# Fitting an antibody to a bacterial ferredoxin-type protein

Target, a bacterial 2Fe-2S ferredoxin-type domain-containing protein: MPIVTLMPSGRFIEVPSGTLLFDAACRAGLPVASSCSAEAVCGKCVMKIQSGMEKLSAPTEHEKRLLLRDKREASERISCMVRLYGDCTVSTSYW

Starting antibody Fv: VH: EVQLLESGGGLVQPGGSLRLSCAVSGISLSRMVVNWVRQAPGKGLEWIGIIVISGITEYATWAKGRFTISRDNSKNTVYLQMNSLRAEDTAVYYCARMYLVSPTNTLIDLWGQGTLVTVSS VL: DIQMTQSPSSVSASVGDRVTITCQSSPSINIYFLSWYQQKPGKAPKLLIYEASKLQSGVPSRFSGSGSGTDFTLTISSLQPEDFATYYCGGQVIGSAEPTFGGGTKVEIK

In silico complex, binder last:
């Protein structure tokens, strides 16, 4: 089962392969932009991938468009559009 | 049974260096997060820093620059390198794992026995 | 960022007494991240209570935890000889790597 480590706290959670990164953060009790009530607004739930980018689903063309539109860094992904297939370490500006 | 065992403590002069080890048994280090915490004689608990599964570290502001946490997964061991030691660094040094207490939460759930570091001339 | 104020700093009690220890946080802490530790002289801390109120495996039922927000309580309903120790609350906010510990409460024989 993939392990998601949430920085800076260092807390982690094990989740089934294919779990949304947004859902993993919510299950771990961490606030994500767009609230954990599943009111995700695509493009606002951005997370920095500090390790394990190669273990995440590839960006769709829609995600790429939003990331480019909002001038996001190469290390950033939109968590409600990202599925986990291996271990990763993530952070946000609002944790 | 999971165990953490610190070693490498002892007497050191001010300005000296010391490397502590935290040997982990009963679980793979690749599946756990380790904190270092110290306790001066008769005092409370003071967090030093953390190393997470990926190897990323964070430190208390007072420790940054003098203390470095590292890991060697092949030896199932975490290290604390301490440089420029001072008398106020005299303490028992613990490694403490952060691990699952429930399917959705991790906390510090297990501490090693500690190793005493004494800094004096 | 977080401050944990633990009281009292010490308490003298007899076997069989009810002992109450409080921990006050600034800012508030989600109960999810609040824990209590027991430390006997010369020993490492041991986890007693996690998620503010849940007993760790092997901890006697005379220990209980309660509270939320800024105010948390550890209670020992009937003090036993092996319970004379120092107790620490520990907490963390989401945005900090640093767990914060209370100053400790020493429970001593009266």
């Amino acid at each position: 089962m993939p392990i998601v480590t949430l920085m800076p706290s260092g807390r982690f959670i094990e989740v089934p392969s294919g779990t949304l990164l947004f859902d993993a953060a919510c299950r771990a009790g961490l606030p994500v932009a767009s609230s954990c009530s599943a009111e995700a607004v695509c493009g606002k739930c951005v997370m920095k991938i500090q390790s394990g980018m190669e273990k995440l689903s590839a960006p769709t063309e829609h995600e790429k468009r939003l990331l480019l539109r909002d001038k996001r860094e190469a290390s950033e992904r939109i968590s409600c559009m990202v599925r986990l297939y291996g271990d990763c370490t993530v952070s946000t500006s609002y944790w | 049974e999971v165990q953490l065992l610190e070693s490498g403590g002892g007497l050191v002069q001010p300005g000296g260096s010391l490397r502590l080890s935290c040997a982990v048994s009963g679980i793979s280090l690749s599946r756990m997060v380790v904190n270092w915490v110290r306790q001066a004689p008769g005092k409370g608990l003071e967090w030093i820093g953390i190393i997470v599964i990926s190897g990323i570290t964070e430190y208390a502001t007072w420790a940054k620059g003098r203390f470095t946490i590292s890991r060697d997964n092949s030896k199932n061991t975490v290290y604390l390198q301490m440089n420029s030691l001072r008398a106020e660094d005299t303490a028992v040094y613990y490694c403490a794992r952060m691990y699952l207490v429930s399917p959705t939460n991790t906390l510090i759930d297990l501490w090693g026995q500690g190793t005493l570091v004494t800094v004096s001339s | 960022d977080i401050q944990m104020t633990q009281s009292p700093s010490s308490v003298s009690a007899s076997v069989g007494d009810r002992v109450t220890i409080t921990c006050q946080s600034s800012p508030s802490i989600n109960i999810y991240f609040l824990s209590w530790y027991q430390q006997k002289p010369g020993k490492a801390p041991k986890l007693l209570i996690y998620e503010a109120s849940k007993l760790q495996s092997g901890v006697p039922s005379r220990f209980s935890g309660s509270g939320s927000g800024t105010d948390f309580t550890l209670t020992i309903s009937s003090l036993q000889p092996e319970d004379f120790a120092t107790y620490y609350c520990g907490g963390q906010v989401i945005g900090s790597a640093e767990p914060t510990f209370g100053g400790g409460t020493k429970v001593e024989i009266k």

The site centres on the target strand from Gly10 to Glu14, with nonpolar patches around Ile3, Met7 and Trp95. Antibody residues are marked HC (heavy chain) or LC (light chain), and unmarked residues are the target's. Numbering is sequential along each chain.

All structures and binding effects are model predictions, so experiments might disagree. Each mutant is built from the template, the best design so far, and compared with it.

## The heavy-chain loops and central strand

Problem: HC Arg31 touches Ile3 and salt-bridges Glu14, HC Glu58 touches Met7, and HC Leu100 covers Phe12 and Glu14. Any binding benefit from HC Arg31→Ser, HC Glu58→Phe and HC Leu100→Ile?

Solution: None. They are a large predicted liability. No reliable pose emerges, so contacts cannot explain why.

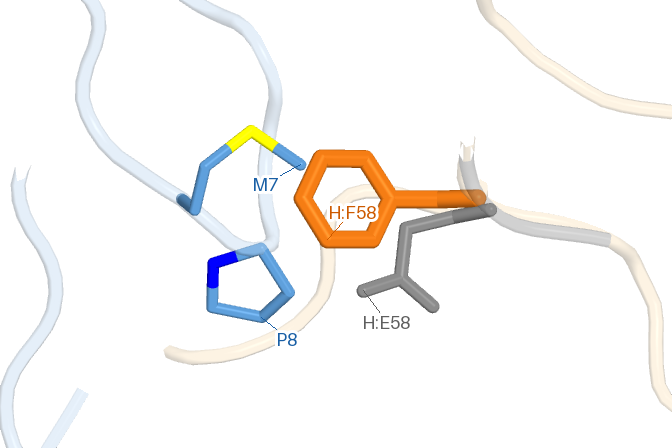
HC Glu58→Phe overlaid on the template's pose near Met7 and Pro8, with the old side chain gray, the new orange and target residues blue. These views use one predicted model apiece and draw its polar contacts as dashes; some don't hold up in repeat predictions, and the text doesn't count them.

Problem: HC Tyr99 and HC Leu100 touch Phe12, while HC Thr104 meets Ile13 and Arg27. Where does HC Tyr99→Ile with HC Leu100→Asn and HC Thr104→Trp rank?

Solution: Below the template in predicted binding. The asparagine hydrogen-bonds to Phe12's backbone and the tryptophan reaches Arg27 and Pro31, but the isoleucine only grazes Phe12. Thinner packing there may be responsible.

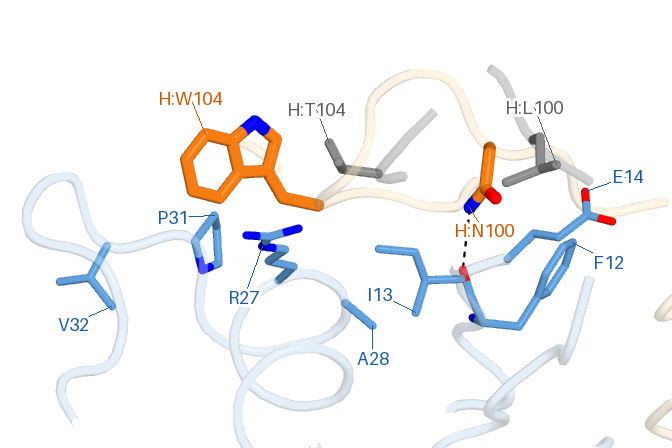
HC Thr104→Trp and HC Leu100→Asn near Phe12, Arg27 and Pro31.

Problem: HC Met98 rests against Arg11. Are HC Met98→Leu and, over Phe12, HC Leu100→Tyr bad news?

Solution: Yes, predicted binding weakens. The tyrosine hydrogen-bonds to Glu14, but the leucine leaves Arg11, perhaps lacking methionine's reach, and contacts with Thr89 disappear.

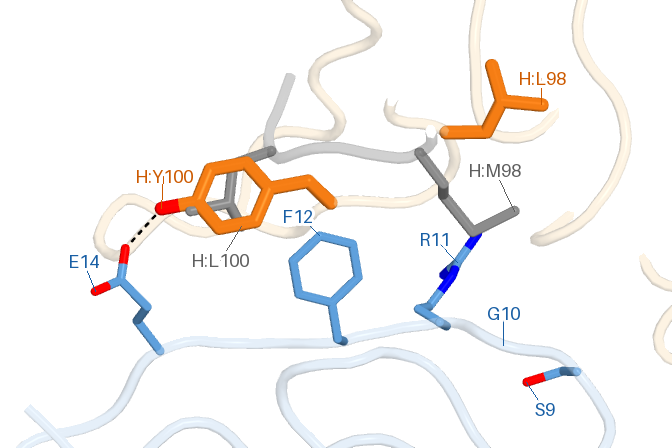
HC Leu100→Tyr and HC Met98→Leu near Arg11, Phe12 and Glu14.

Problem: Unlike HC Leu100, HC Val101 and LC Val93 lack steady contacts. Any benefit from HC Leu100→Tyr, HC Val101→Ile and LC Val93→Thr?

Solution: Yes, a predicted benefit, and all three enter the template. The tyrosine covers Phe12 and Ile13 and hydrogen-bonds to Glu14's backbone. Its companions make little contact, suggesting that tyrosine helps and that HC Leu98 hampers the previous mutant.

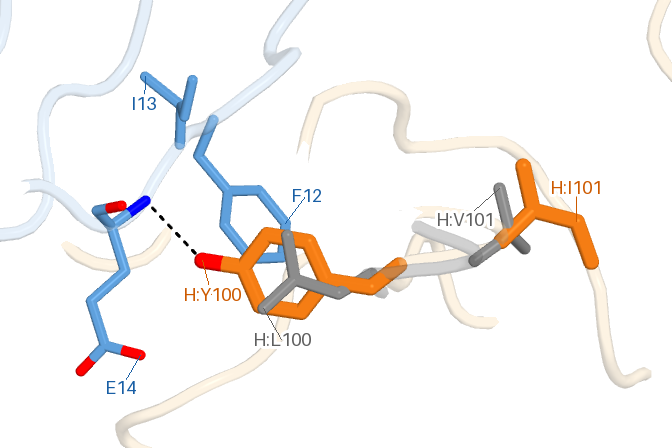
HC Leu100→Tyr and HC Val101→Ile near Phe12, Ile13 and Glu14.

## Trp95 and the surroundings of Phe12

Problem: HC Thr104 meets Ile13 and Arg27, HC Asp109 has no steady partner, and LC Gly95 grazes Pro8 and Trp95. How does HC Thr104→Asp with HC Asp109→Glu and LC Gly95→Tyr rank?

Solution: Above the template in modelled binding, so all three are kept. Neither acid makes steady contact, but the tyrosine lies against Trp95, plausibly burying surface that glycine cannot. HC Arg31 also gains Met1, Ile3 and Asp87 as partners, leaving the credit uncertain.

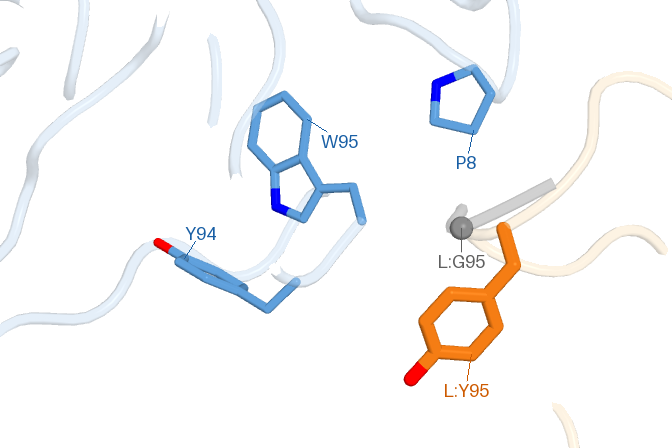
LC Gly95→Tyr near Pro8, Tyr94 and Trp95.

Problem: In this template, HC Val33 touches Phe12, HC Met98 only brushes it, and HC Thr106 lacks steady contact. Are HC Val33→Asn, HC Met98→Leu and HC Thr106→Glu bad news?

Solution: Yes, predicted binding falls sharply. The asparagine adds a hydrogen bond to Gly10's backbone, while HC Val52 loses Met7. These changes hardly explain so large a drop.

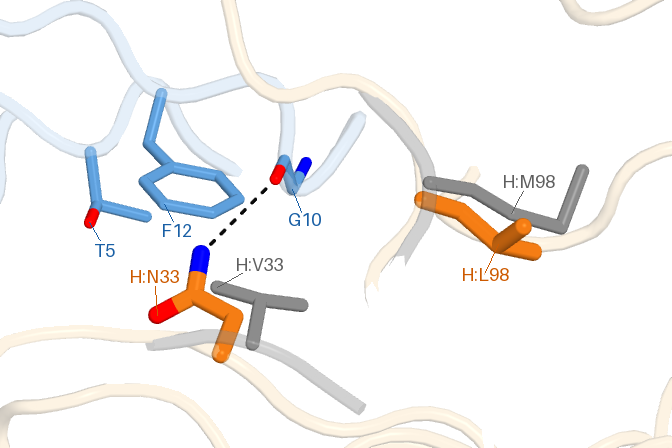
HC Val33→Asn and HC Met98→Leu near Thr5, Gly10 and Phe12.

Problem: From the same contacts, any benefit from just HC Val33→Asn and HC Thr106→Glu?

Solution: None, though the predicted liability is smaller, which implicates HC Met98→Leu in the extra loss. The asparagine keeps Phe12, the glutamate finds no partner, and Met7 packing is lost again.

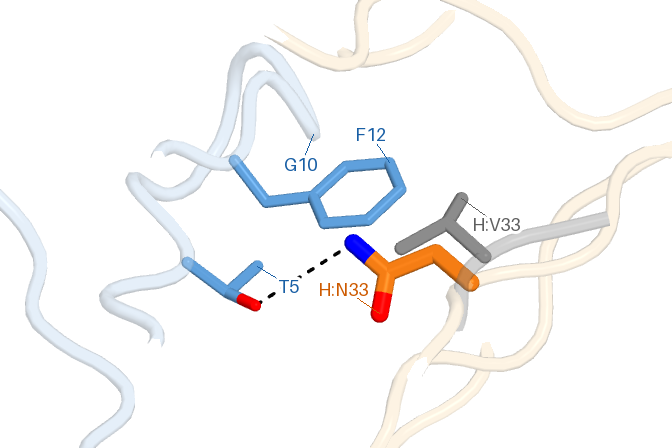
HC Val33→Asn near Thr5, Gly10 and Phe12.

## The strand edge

Problem: HC Tyr99 touches Gly10 and Arg11 and pairs backbones with Phe12, as LC Ala97 does with Pro8. Where does HC Tyr99→Phe with LC Ala97→His rank?

Solution: Below the template in predicted binding. The phenylalanine loses only Gly10, while the histidine merely skims Pro8 and Ser9. Its bulk may prevent the backbone hydrogen bond.

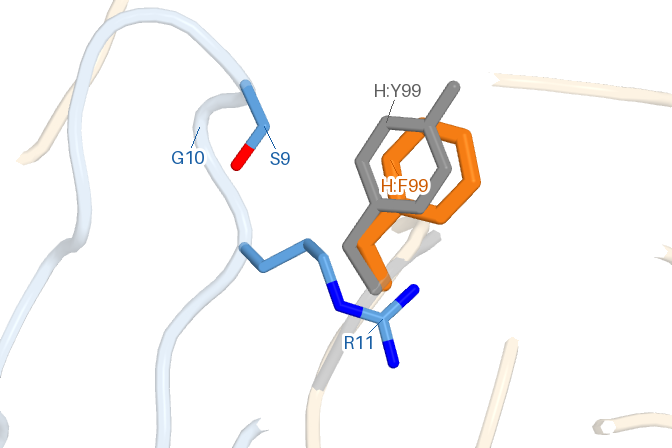
HC Tyr99→Phe near Ser9, Gly10 and Arg11.

Problem: HC Tyr100 covers Phe12 and Glu14, hydrogen-bonding to the latter. Is HC Tyr100→Arg with HC Tyr99→Phe bad news?

Solution: Yes, computed binding is far weaker. Gly10 contact goes again, while the arginine keeps Phe12 and salt-bridges Glu14. Charge pairing seems a poor substitute for tyrosine's ring and hydroxyl.

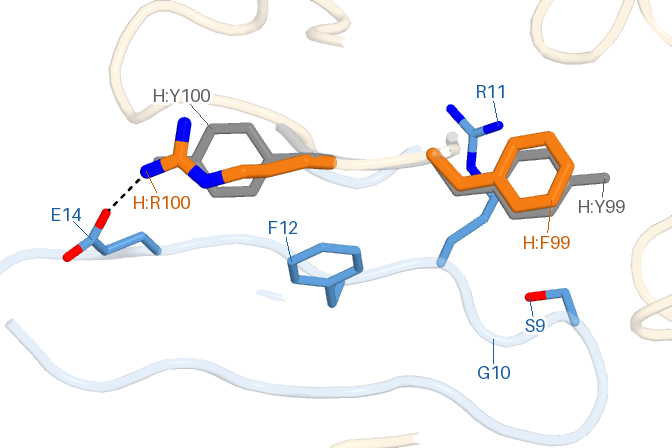
HC Tyr99→Phe and HC Tyr100→Arg near Gly10, Phe12 and Glu14.

Problem: HC Val52 touches Met7. HC Ile101 now nestles among Arg11, Ile13 and Ala28, pairing backbones with Phe12 and Glu14. Any benefit from HC Val52→Leu and HC Ile101→Arg?

Solution: None, and the predicted cost is large. The leucine keeps Met7. The arginine hydrogen-bonds to Arg27's backbone but loses Arg11, Ala28 and the Phe12 bond, suggesting this niche prefers a compact hydrophobe.

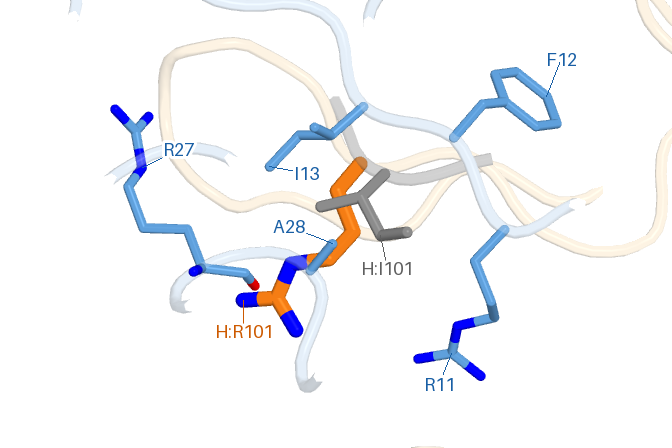
HC Ile101→Arg near Arg11, Ile13, Arg27 and Ala28.

## The flanks at Pro31 and Ile3

Problem: HC Tyr100 hydrogen-bonds to Glu14 and HC Asn105 to Arg27, while LC Ile94 covers Leu30, Pro31 and Trp95. How does HC Tyr100→Met with HC Asn105→Val and LC Ile94→Arg rank?

Solution: Far below the template in predicted binding. Both hydrogen bonds vanish, and the arginine loses Leu30 while bringing charge to a nonpolar patch. Each could contribute.

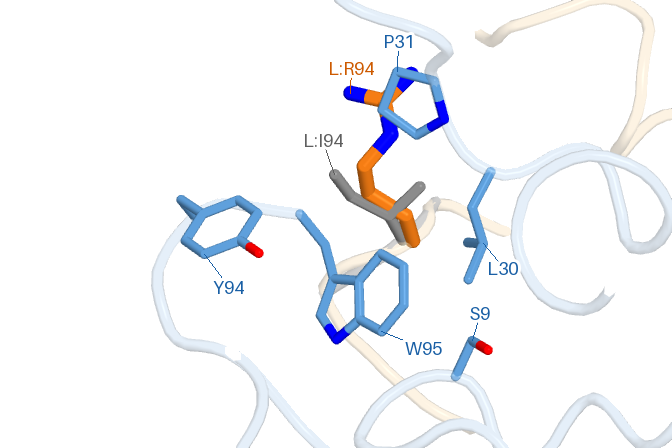
LC Ile94→Arg near Leu30, Pro31 and Trp95.

Problem: HC Ile53 touches Ile3, and LC Ile94 covers that same nonpolar patch around Pro31. Are HC Ile53→Val and LC Ile94→Tyr bad news?

Solution: Neither good nor bad for predicted binding, so the template stays. The valine leaves Ile3 and brushes Thr5. The tyrosine keeps all three partners, so a ring apparently fits.

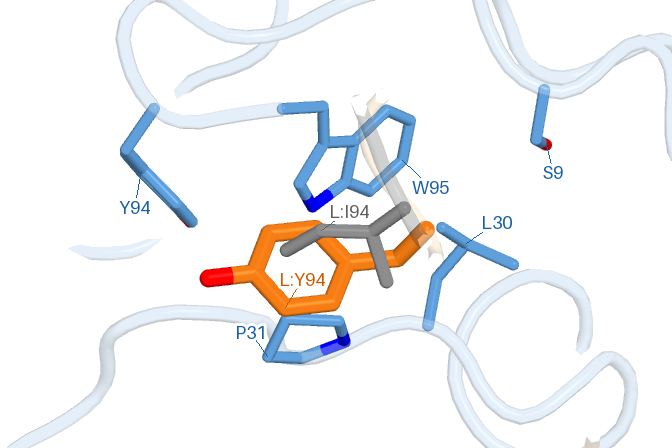
LC Ile94→Tyr near Leu30, Pro31 and Trp95.

Problem: HC Ile53 meets Ile3, HC Tyr100 covers Phe12 and Glu14, and HC Leu107 grazes Arg11. Any benefit from HC Ile53→Phe, HC Tyr100→Arg and HC Leu107→Asp?

Solution: None. They are a severe predicted liability. The phenylalanine adds Phe12, the arginine holds only Glu14, and the aspartate finds no partner. The pose shifts, which obscures the cause, though losing the tyrosine is again suspect.

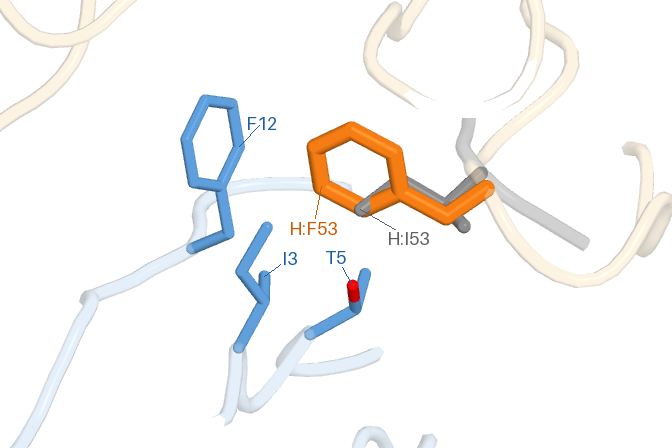
HC Ile53→Phe near Ile3, Thr5 and Phe12.

Problem: HC Arg31 engages Met1, Ile3 and Asp87, and HC Asn105 hydrogen-bonds to Arg27. Where does HC Arg31→Lys with HC Asn105→Gln rank?

Solution: About level in predicted binding, and the template stays. Hydrogen bonds to Met1 and Arg27 go, but the lysine preserves Ile3 packing and the Asp87 salt bridge, and the glutamine still touches Arg27. That apparently suffices.

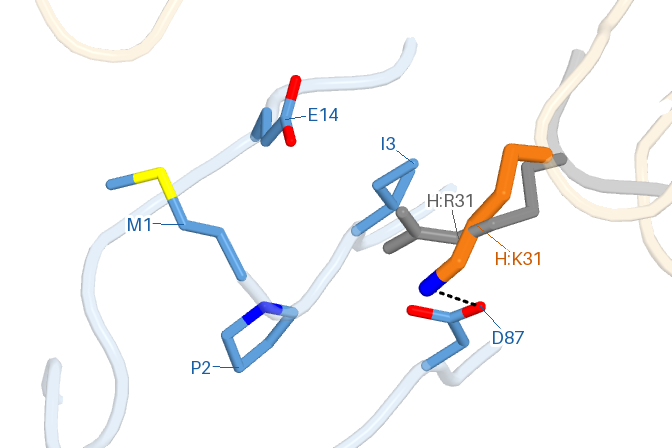
HC Arg31→Lys near Met1, Ile3 and Asp87.

## Around Gly10 and Arg11

Problem: HC Tyr99 and LC Phe33 lean on Arg11, and HC Tyr100 on Phe12 and Glu14. Are HC Tyr99→His, HC Tyr100→Gly and LC Phe33→Ala bad news?

Solution: Yes, very bad for modelled binding. The histidine retains Arg11 and the backbone pairing, but the glycine and alanine scarcely reach the target. Removing two rings probably leaves the strand poorly covered.

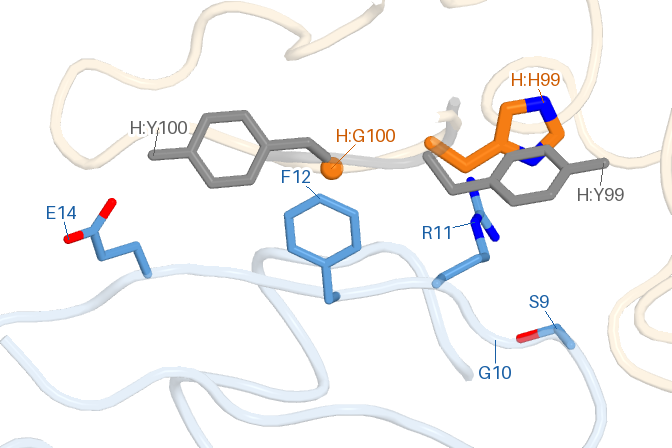
HC Tyr99→His and HC Tyr100→Gly near Arg11, Phe12 and Glu14.

Problem: HC Val33 touches Phe12, and LC Tyr32 touches Gly29. Any benefit from HC Val33→Asn and LC Tyr32→Lys?

Solution: Yes, a predicted benefit, and both are kept. The asparagine retains Phe12 and hydrogen-bonds to Gly10's backbone, the lysine skims Arg11, Cys26 and Gly29, and LC Gln92 gains a hydrogen bond to Arg11. Neither mutation is tested alone, but the asparagine's earlier setbacks may owe more to HC Thr106→Glu, present in both.

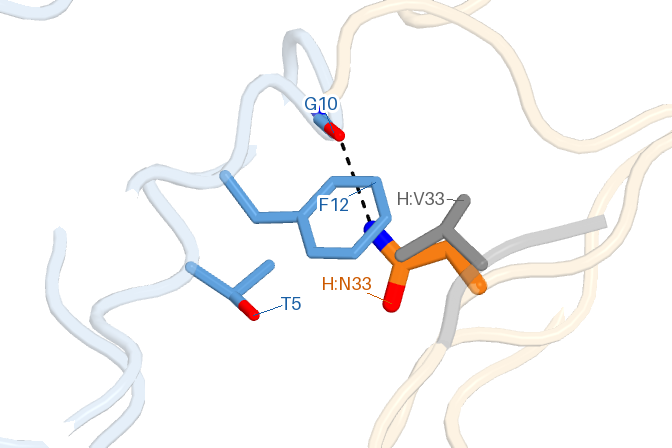
HC Val33→Asn near Thr5, Gly10 and Phe12.

## The whole interface

This last mutant is the best overall, predicted to bind far better than the start: VH: EVQLLESGGGLVQPGGSLRLSCAVSGISLSRMNVNWVRQAPGKGLEWIGIIVISGITEYATWAKGRFTISRDNSKNTVYLQMNSLRAEDTAVYYCARMYYISPDNTLIELWGQGTLVTVSS VL: DIQMTQSPSSVSASVGDRVTITCQSSPSINIKFLSWYQQKPGKAPKLLIYEASKLQSGVPSRFSGSGSGTDFTLTISSLQPEDFATYYCGGQTIYSAEPTFGGGTKVEIK

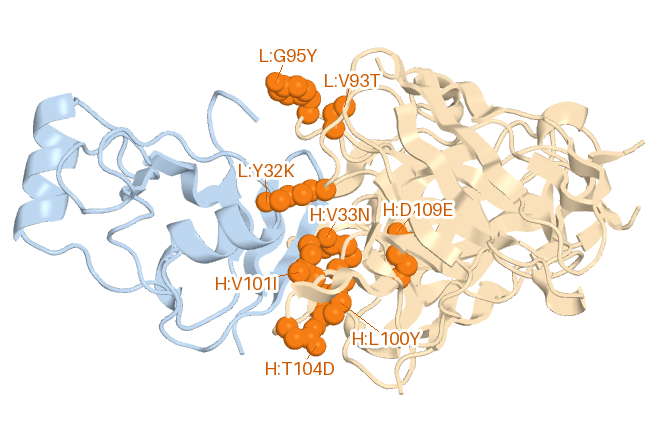
The final complex, with the target pale blue, the antibody pale orange and side chains that differ from the start as orange spheres.

The predictions favor a binder that pairs backbones with the central strand through HC Tyr99 and HC Ile101 and covers its side chains. They prefer tyrosine at HC 100 over Phe12 and Glu14, and a compact hydrophobe at HC 101. Nearby, the amides of HC Asn33 and LC Gln92 supply hydrogen bonds.

On the flanks, they favor a positive residue at HC 31 near Asp87, an amide at HC 105 near Arg27, isoleucine or tyrosine at LC 94, and a ring at LC 95 against Trp95.

They argue against leucine at HC 98 and, less certainly because the mutations come in groups, against glutamate at HC 106, histidine at LC 97, removing rings along the strand, and arginine at HC 100, HC 101 or LC 94.